Biochemist: The target is a bacterial RelE/ParE family toxin from a type II toxin-antitoxin system, with this sequence: MSFRLEIRDRASDEFIESYLWYEQQRNGLGEEFHDEVEEHFAFLRERPEGFAKWRGPYKKINLKRFPYIIVFRVVKDAVVVFSVFHTRRDPKRWGRRR

The starting binder is an antibody Fv, numbered sequentially along each chain: VH: QVQLKESGPGLVAPSQSLSITCTVSGFSLLWTSINWVRQPPGKGLEWLGMINNNGDTTYNSALKSRLSISKDNSKSQVFLKMNSLHTDDTARYYCARKFKDYLLYWGQGTTLTVSS VL: DIQMTQSPASLSASVGETVTITCRASGNIDNNLAWYQQKQGKSPQLLVYYASNLADGVPSRFSGSGSGTQYSLKINSLQPEDFGSYYCQHYYNDRFTFGGGTKLEIK

In silico complex, binder last:
């Protein structure tokens, strides 16, 4: 049975910032990032309990091509996504350097 | 590329209902809220309401009794419905994608004329 | 709810002039204020966010300032493409509020 997916505002803002940054690097790269994130959402909705805890009550899943993790919790019948987090750098200043 | 496109009936008689569709491309509706804003001819912007990424809605208090916003995530569509139209509802209607505390991407807007 | 009062409602100016548009909030908004430009027949576009930060691609002749309840958008050395309408905007608790707008016309 698939879990319902909820995405918190912080995660949405983080995703949008990263998407736009990748689009500035190469047309279509943000779309590849989006597609990989959505692919991982499909895995999370099917078996969210199969991932190890990361910090406190949070679990994570690593992206393959992009240095990001998806930070989430399982709450009742939903996977709640709290962050789409860059594992190596602080993305808040990254989009301005190119 | 991120795009929003509004589509609606163009012309509607008074006392009837409006339905406008915002079609969103780029990334899915799971990632952001969609806001509706209208602009009467020669006048300013008026925020109507929003639907967030989880489906929760908030409405302009003055219009709340007449407004309904809904979405279909699988079709990437957001719907604005407004009942009991009158000529003062004549305006250009925009959908816009929220980013943080501001509206970053806007559709081109669609014009609604309410006239006999 | 916070009210946004924008002035002037209209303004005529020549190319090369410096103009200032103001926006007053009915209570402290703690710099959570944006400015939008709308050219005739087009959708609004973000110019300034969080009172003073220029959005990507906005010319440096635009600047935002203010704090508390009083905010301004300044346009130095007006260019022909700057004529149009300008709106301030506040956001709080899932609600957007726009100022009444300022129409900037060529003299």
């Amino acid at each position: 049975m698939s879990f319902r997916l909820e995405i918190r505002d912080r995660a949405s803002d983080e995703f949008i910032e990263s998407y736009l940054w990748y689009e500035q690097q190469r047309n279509g790269l943000g779309e590849e990032f989006h597609d990989e994130v959505e692919e991982h959402f499909a895995f999370l909705r099917e078996r969210p309990e199969g991932f190890a805890k990361w910090r406190g009550p949070y679990k994570k899943i690593n992206l393959k091509r992009f240095p990001y993790i998806i930070v989430f919790r399982v709450v009742k019948d939903a996977v709640v996504v709290f962050s789409v987090f860059h594992t190596r750098r602080d993305p808040k200043r990254w989009g301005r350097r190119r | 590329q991120v795009q929003l496109k509004e589509s609606g009936p163009g012309l509607v008689a008074p006392s009837q209902s409006l339905s406008i569709t915002c079609t969103v491309s780029g990334f899915s509706l799971l990632w952001t809220s969609i806001n509706w804003v209208r602009q009467p001819p020669g006048k300013g912007l008026e925020w109507l309401g929003m639907i967030n990424n989880n489906g929760d809605t908030t409405y302009n208090s003055a219009l709340k009794s007449r407004l309904s916003i809904s979405k279909d995530n699988s079709k990437s569509q957001v719907f604005l419905k407004m009942n009991s139209l009158h000529t003062d509802d004549t305006a250009r209607y925009y959908c816009a994608r929220k980013f943080k505390d501001y509206l970053l991407y806007w559709g081109q807007g669609t014009t609604l004329t309410v006239s006999s | 709810d916070i009210q946004m009062t924008q002035s002037p409602a209209s303004l005529s100016a020549s190319v090369g002039e410096t103009v200032t548009i103001t926006c007053r909030a009915s209570g402290n908004i703690d710099n959570n204020l944006a400015w939008y430009q709308q050219k005739q027949g087009k959708s609004p576009q973000l110019l300034v966010y969080y009172a003073s930060n220029l959005a990507d691609g906005v010319p440096s002749r635009f600047s935002g300032s203010g704090s508390g309840t009083q905010y301004s958008l300044k346009i130095n050395s007006l260019q022909p493409e700057d004529f149009g309408s300008y709106y301030c905007q506040h956001y709080y608790n899932d609600r957007f509020t726009f100022g009444g707008g300022t129409k900037l016309e060529i003299k």

How does it sit?

Structural biologist: Every structure and outcome here comes from a computed model of the interface, and none is measured. The heavy chain makes the main contacts. In CDR-H1, F27 lies against target F15, I16, Y19 and H34, S28 hydrogen-bonds to target E38, and W31 nestles among hydrophobic side chains. In CDR-H2, N53 and N54 bond to the backbone of target I7, on a strand. From CDR-H3, F99, K100 and Y105 line the target helix from D13 to L20, while heavy framework V2 rests on target Y19.

Biochemist: With that as the template, does heavy W31L gain or lose affinity?

Structural biologist: Neither; predicted affinity is conserved. The tryptophan contacts target I7, S12, F15, V37, F41 and V84 and hydrogen-bonds to E38. Leucine keeps only the packing against F15 and F41 and the backbone bond to S12. Those may be the essential part of the job. The template stays.

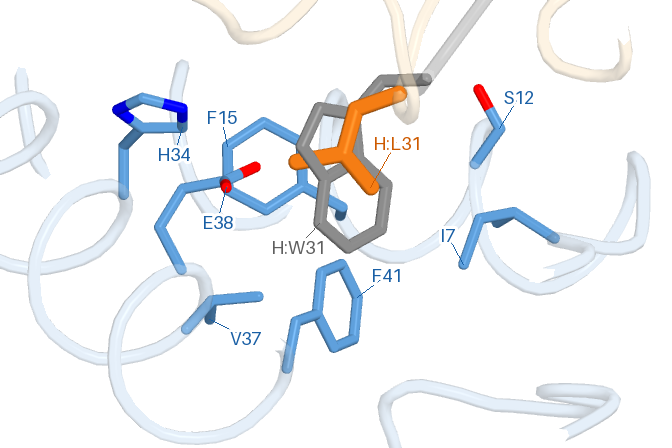
Heavy W31L beside target I7, S12, F15, E38 and F41, with the old side chain gray, the new one orange and target residues blue. Only one of the repeated predictions is pictured each time, with dashes for its possible hydrogen bonds; the text goes by what most predictions agree on, which may be fewer bonds.

Biochemist: True or false: heavy K98R would boost affinity.

Structural biologist: True, predicted affinity goes up. The CDR-H3 lysine only grazes target D9, whereas arginine forms salt bridges with both D9 and D13. These acids lie a helical turn apart, and the broad guanidinium group probably spans them better than a lysine amine can. This candidate becomes the template.

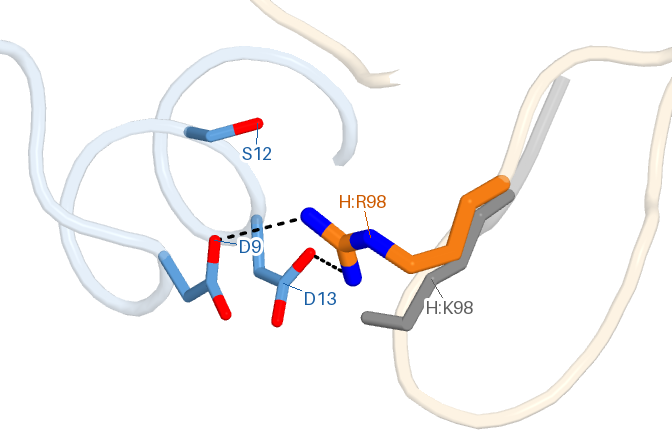
Heavy K98R with target D9, S12 and D13.

Biochemist: On that template, is complex formation favoured or disfavoured by heavy W31L?

Structural biologist: Neither, according to the model. Leucine again gives up the tryptophan's wider packing and its bond to target E38, while holding on to S12, F15 and F41. The mutation is not carried forward.

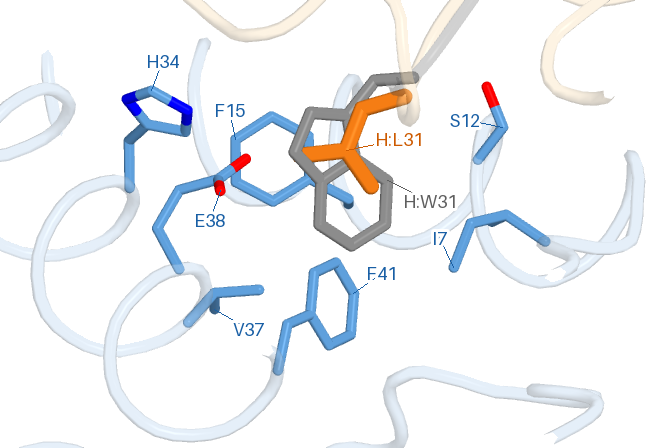
Heavy W31L with target I7, S12, F15, V37, E38 and F41.

Biochemist: What is the expected effect of heavy N54G?

Structural biologist: It is expected to diminish binding. The asparagine leans on target E6 and hydrogen-bonds to the I7 backbone, and glycine keeps no lasting contact. Heavy S28 also loses its bonds to target H34 and E38, so the disturbance seems to spread into CDR-H1. A new bond from light D56 to target Q24 is apparently too little compensation.

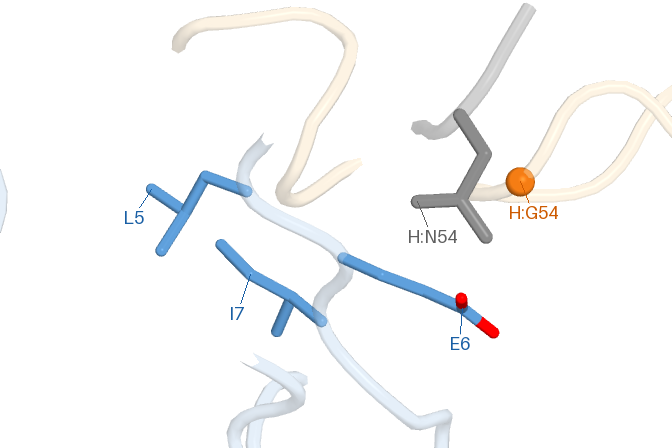
Heavy N54G with target L5, E6 and I7.

Biochemist: Does heavy N54K gain or lose affinity?

Structural biologist: It loses affinity in the prediction. Lysine still lies against target E6, but forms no salt bridge with it and drops the bond to the I7 backbone. The heavy S28 bonds go too. Opposite charge nearby seems no substitute for a well-placed amide.

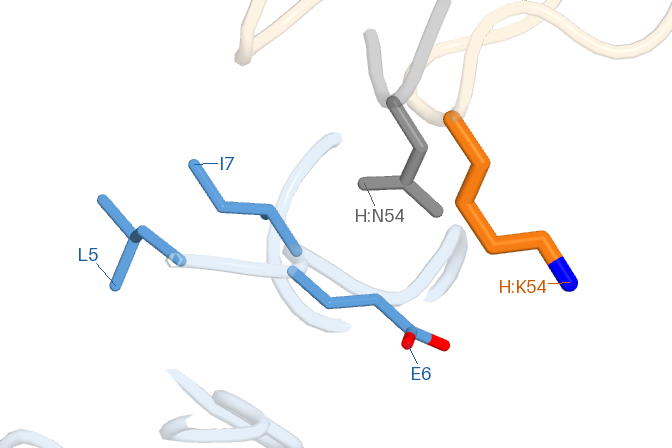
Heavy N54K with target L5, E6 and I7.

Biochemist: Would heavy R98L boost affinity?

Structural biologist: No, predicted affinity falls sharply. Leucine cannot form the arginine's salt bridges to target D9 and D13, and the model finds no convincing way to dock this candidate. There are no new contacts to interpret, but a greasy side chain is a plausible mismatch for an acidic patch.

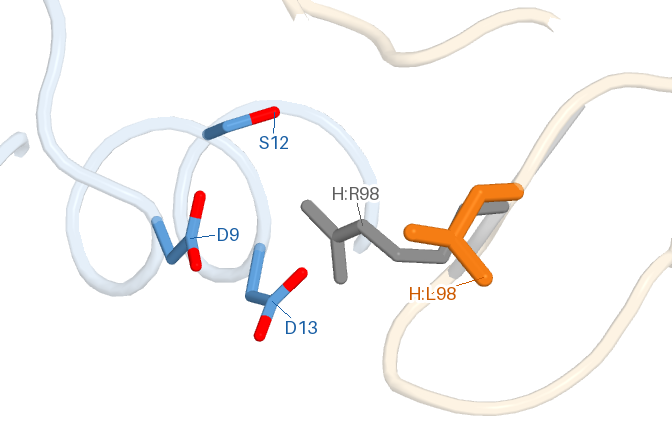
Heavy R98L with target D9, S12 and D13.

Biochemist: Is the complex favoured or disfavoured by heavy L30Y?

Structural biologist: Disfavoured, as modelled. This CDR-H1 leucine only brushes target L5, I7, E38 and F41. Tyrosine packs against them all and hydrogen-bonds to E38, and heavy R97 picks up target I16. However, heavy F27 loses target F15, and heavy S28 loses its backbone bond to target H34. The ring may win its own contacts by shifting its neighbours.

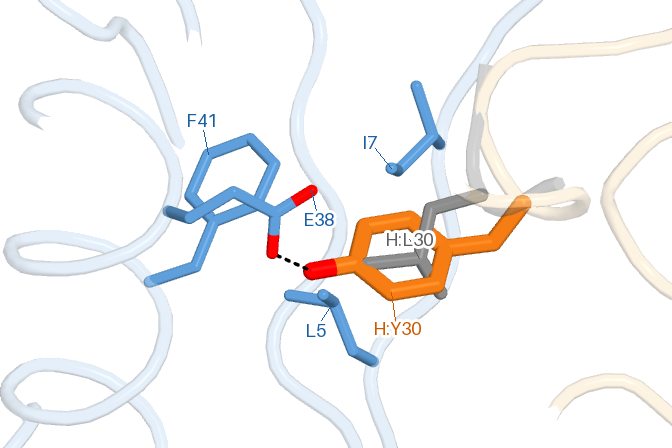
Heavy L30Y with target L5, I7, E38 and F41.

Biochemist: What should we expect from heavy L30E?

Structural biologist: Weaker predicted binding. Glutamate merely skims target I7 and R45, with no salt bridge. Heavy R97 again gains target I16, but heavy S28 loses its bonds and heavy W31 loses target V84. An acid probably sits badly near hydrophobic residues and target E38. Like tyrosine, it seems to unsettle a loop that accommodates leucine.

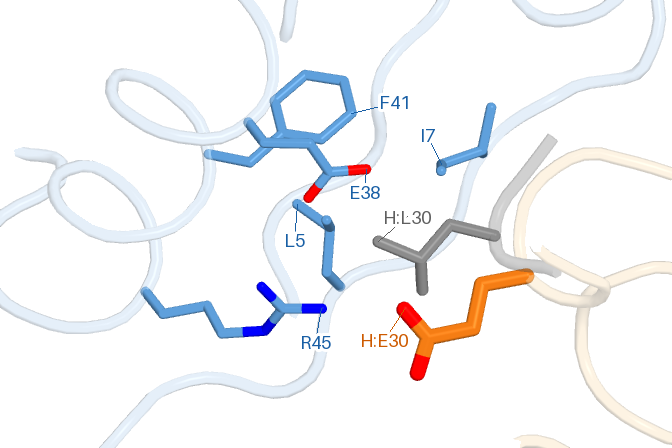
Heavy L30E with target L5, I7, E38, F41 and R45.

Biochemist: Does heavy N54S gain or lose affinity?

Structural biologist: It is predicted to lose affinity. Serine is polar, but perhaps too short: it hardly reaches target E6 and makes no bond to I7. Heavy R97 gains target I16, while the heavy S28 bonds disappear. Glycine, lysine and serine thus share the same losses, at the strand and in CDR-H1.

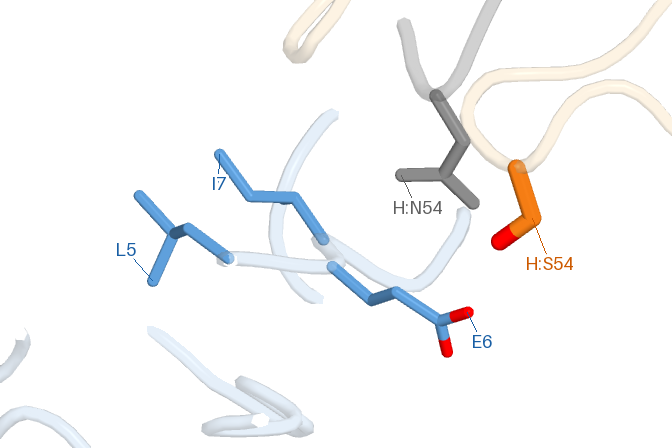
Heavy N54S with target L5, E6 and I7.

Biochemist: True or false: heavy S28H would raise affinity.

Structural biologist: False; computed affinity goes down. Serine bonds to target H34 through the backbone and also to target E38. Histidine keeps neither bond and only grazes H34. Heavy L30 gains packing on target I7, but heavy F27 loses target H34. A small hydroxyl side chain probably lets the loop approach this helix more closely.

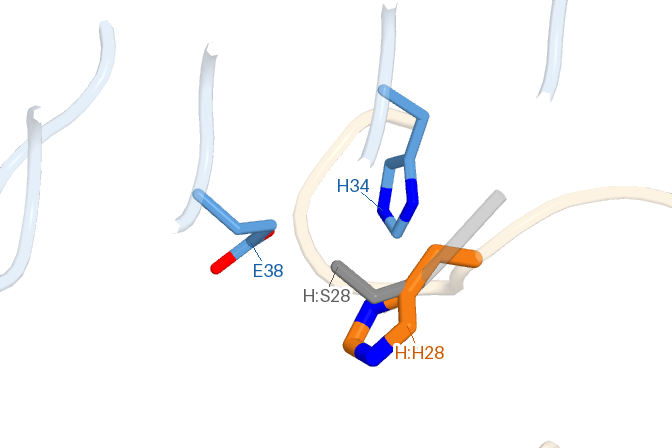
Heavy S28H with target H34 and E38.

Biochemist: Does heavy R98Y favour or disfavour the complex?

Structural biologist: It strongly disfavours it in the model. As with leucine, no reliable docked arrangement emerges. Tyrosine can donate a hydrogen bond, but lacks the charge that pairs arginine with target D9 and D13. Together, the variants suggest that this position needs positive charge, best delivered by arginine.

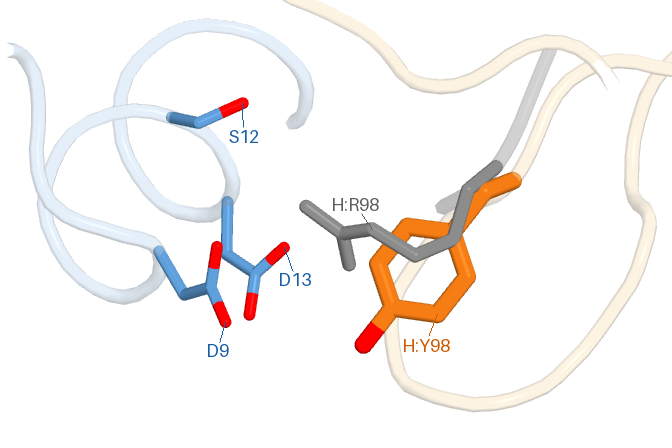
Heavy R98Y with target D9, S12 and D13.

Biochemist: What is the expected effect of heavy I34D?

Structural biologist: It is expected to enhance binding. Neither isoleucine nor aspartate at this CDR-H1 position has a persistent contact with the target. Elsewhere, light D94 is no longer close to target D9, which may relieve repulsion between the acids. Yet heavy N54 loses its bond to target I7, and heavy K100 loses a salt bridge to target E17. The effect is presumably indirect, and the contacts do not fully explain it. This candidate becomes the template, carrying heavy K98R+I34D.

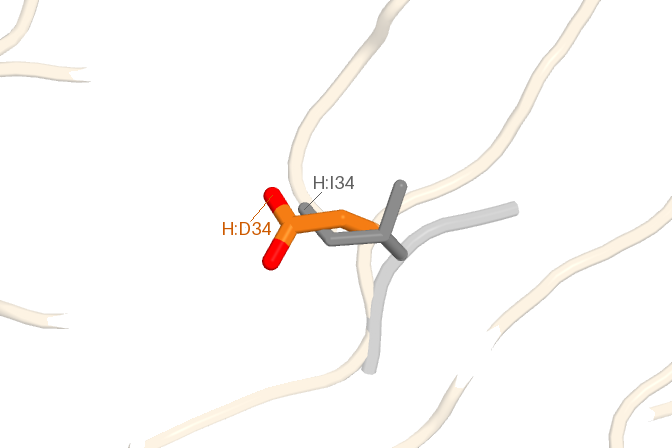
Heavy I34D, with no target residue close enough to be drawn.

Biochemist: In that background, does heavy W31L gain or lose affinity?

Structural biologist: Neither; modelled affinity holds. Leucine again trades the tryptophan's broad contacts for just target S12, F15 and F41. Heavy N53 and N54 gain contacts with target I7, and heavy R98 bonds to target S12, while heavy Y105 loses target L20. These shifts may balance out. The template keeps tryptophan.

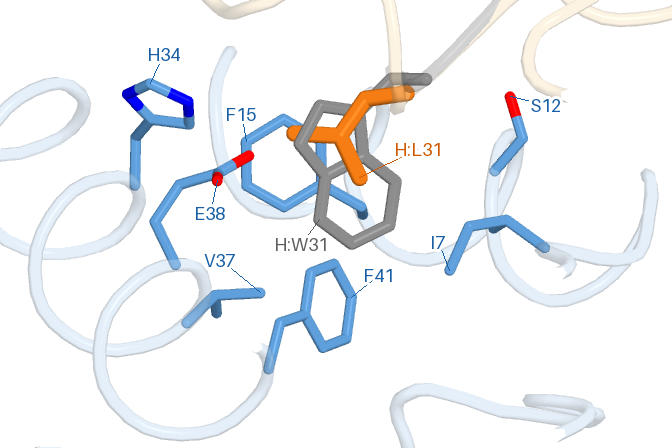
Heavy W31L with target I7, S12, F15, V37, E38 and F41.

Biochemist: Would heavy D56E boost affinity?

Structural biologist: No, predicted affinity stays level. Neither acid at this CDR-H2 position engages the target steadily, so a longer side chain with the same charge likely has little to act on. The template is unchanged.

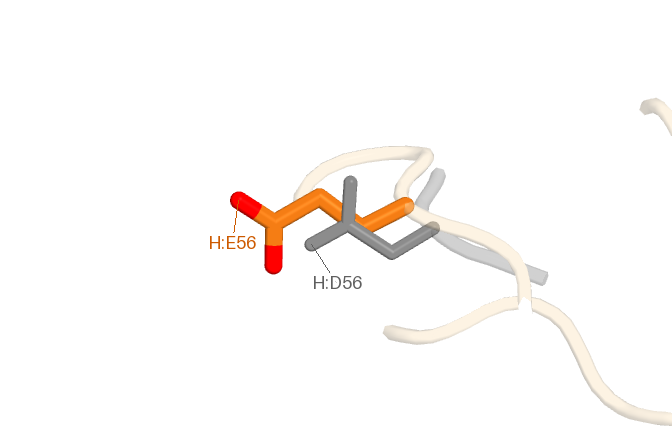
Heavy D56E, with no target residue near enough to be shown.

Biochemist: Is complex formation favoured or disfavoured by heavy S28H on the present template?

Structural biologist: Disfavoured in the prediction. Histidine replaces the serine's bonds to target H34 and E38 with glancing contacts. Heavy N53 gains packing on target I7, but light D94 returns to the vicinity of target D9. Losing the serine's bonds is common to both backgrounds, which makes it the likelier cause.

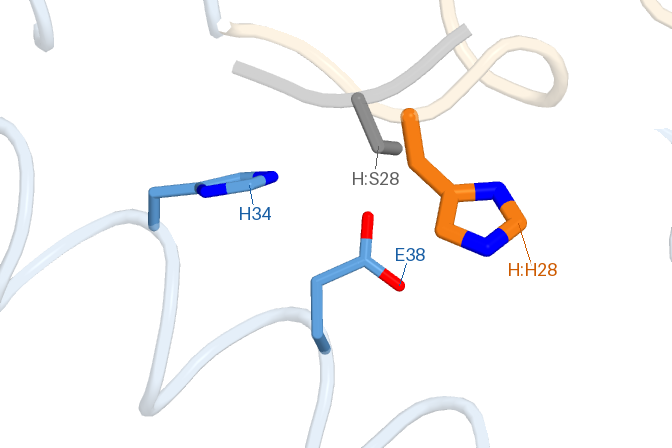
Heavy S28H beside target H34 and E38.

Biochemist: What effect should light D56N have?

Structural biologist: It is expected to have essentially none. Aspartate and asparagine at this CDR-L2 position both just skim target Q24, so the charge seems to matter little at this edge. The template keeps aspartate.

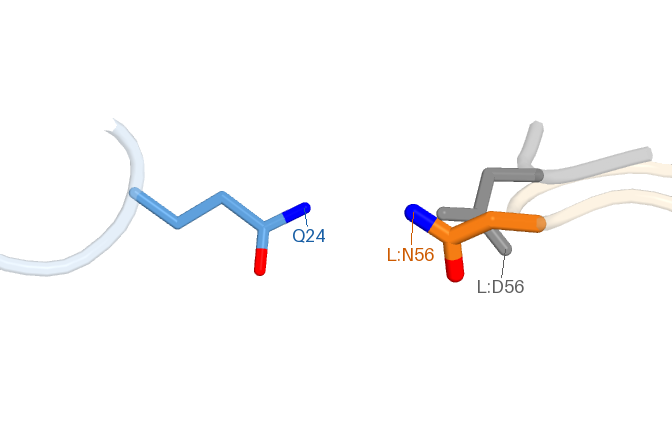
Light D56N with target Q24.

Biochemist: Does heavy Y105N gain or lose affinity?

Structural biologist: It loses predicted affinity. The tyrosine ring rests on target L20, while asparagine makes no stable contact. Heavy S28 also loses target E38, heavy T32 loses target I16, and light D94 comes near target D9. Heavy N54 and K100 regain their links to target I7 and E17, apparently without making up the deficit. Heavy W31L loses the L20 contact at no evident cost, so the wider shift probably contributes here.

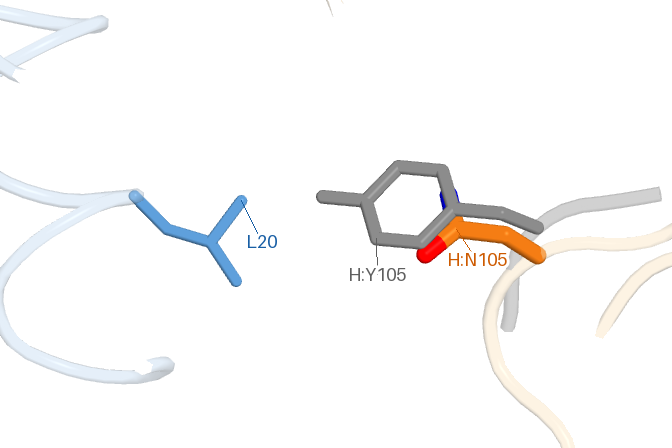
Heavy Y105N with target L20.

Biochemist: Which design comes out best overall?

Structural biologist: Heavy K98R+I34D, with the light chain unchanged. It is predicted to bind far better than the start, although confidence in its modelled interface is only moderate. Its sequence is: VH: QVQLKESGPGLVAPSQSLSITCTVSGFSLLWTSDNWVRQPPGKGLEWLGMINNNGDTTYNSALKSRLSISKDNSKSQVFLKMNSLHTDDTARYYCARRFKDYLLYWGQGTTLTVSS VL: DIQMTQSPASLSASVGETVTITCRASGNIDNNLAWYQQKQGKSPQLLVYYASNLADGVPSRFSGSGSGTQYSLKINSLQPEDFGSYYCQHYYNDRFTFGGGTKLEIK

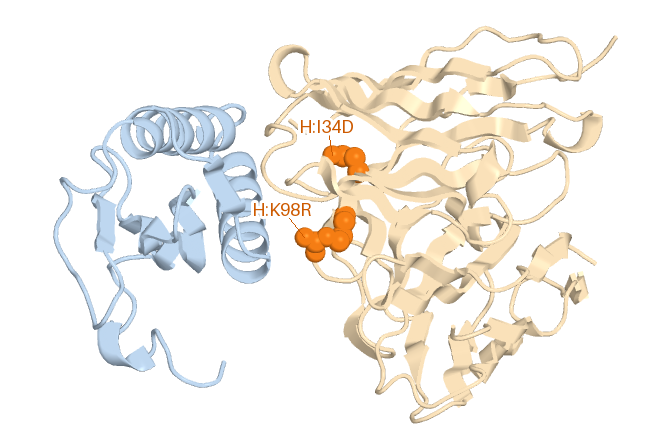
The final complex, with the target pale blue, the binder pale orange and the side chains of heavy K98R+I34D as orange spheres.

Biochemist: So what does this target want from a binder?

Structural biologist: The predictions favour arginine at heavy 98, bridging target D9 and D13, and strongly disfavour leucine or tyrosine there. They favour a small serine at heavy 28 for target H34 and E38, and an aromatic ring at heavy 105 over target L20. Heavy 31 can be tryptophan or leucine, both hydrophobic and able to reach target F15 and F41. Heavy F27, N53, F99 and K100 also carry the modelled interface, though no candidate tests them.

Asparagine is preferred at heavy 54, beside the target strand, even though its bond to I7 comes and goes. Aspartate is favoured over isoleucine at heavy 34, for reasons that seem indirect, while conservative changes at heavy 56 and light 56 make little difference. The predictions argue against tyrosine or glutamate at heavy 30 and histidine at heavy 28, and more generally against mutations that disturb the hold of CDR-H1 on target H34 and E38, even when they add contacts of their own.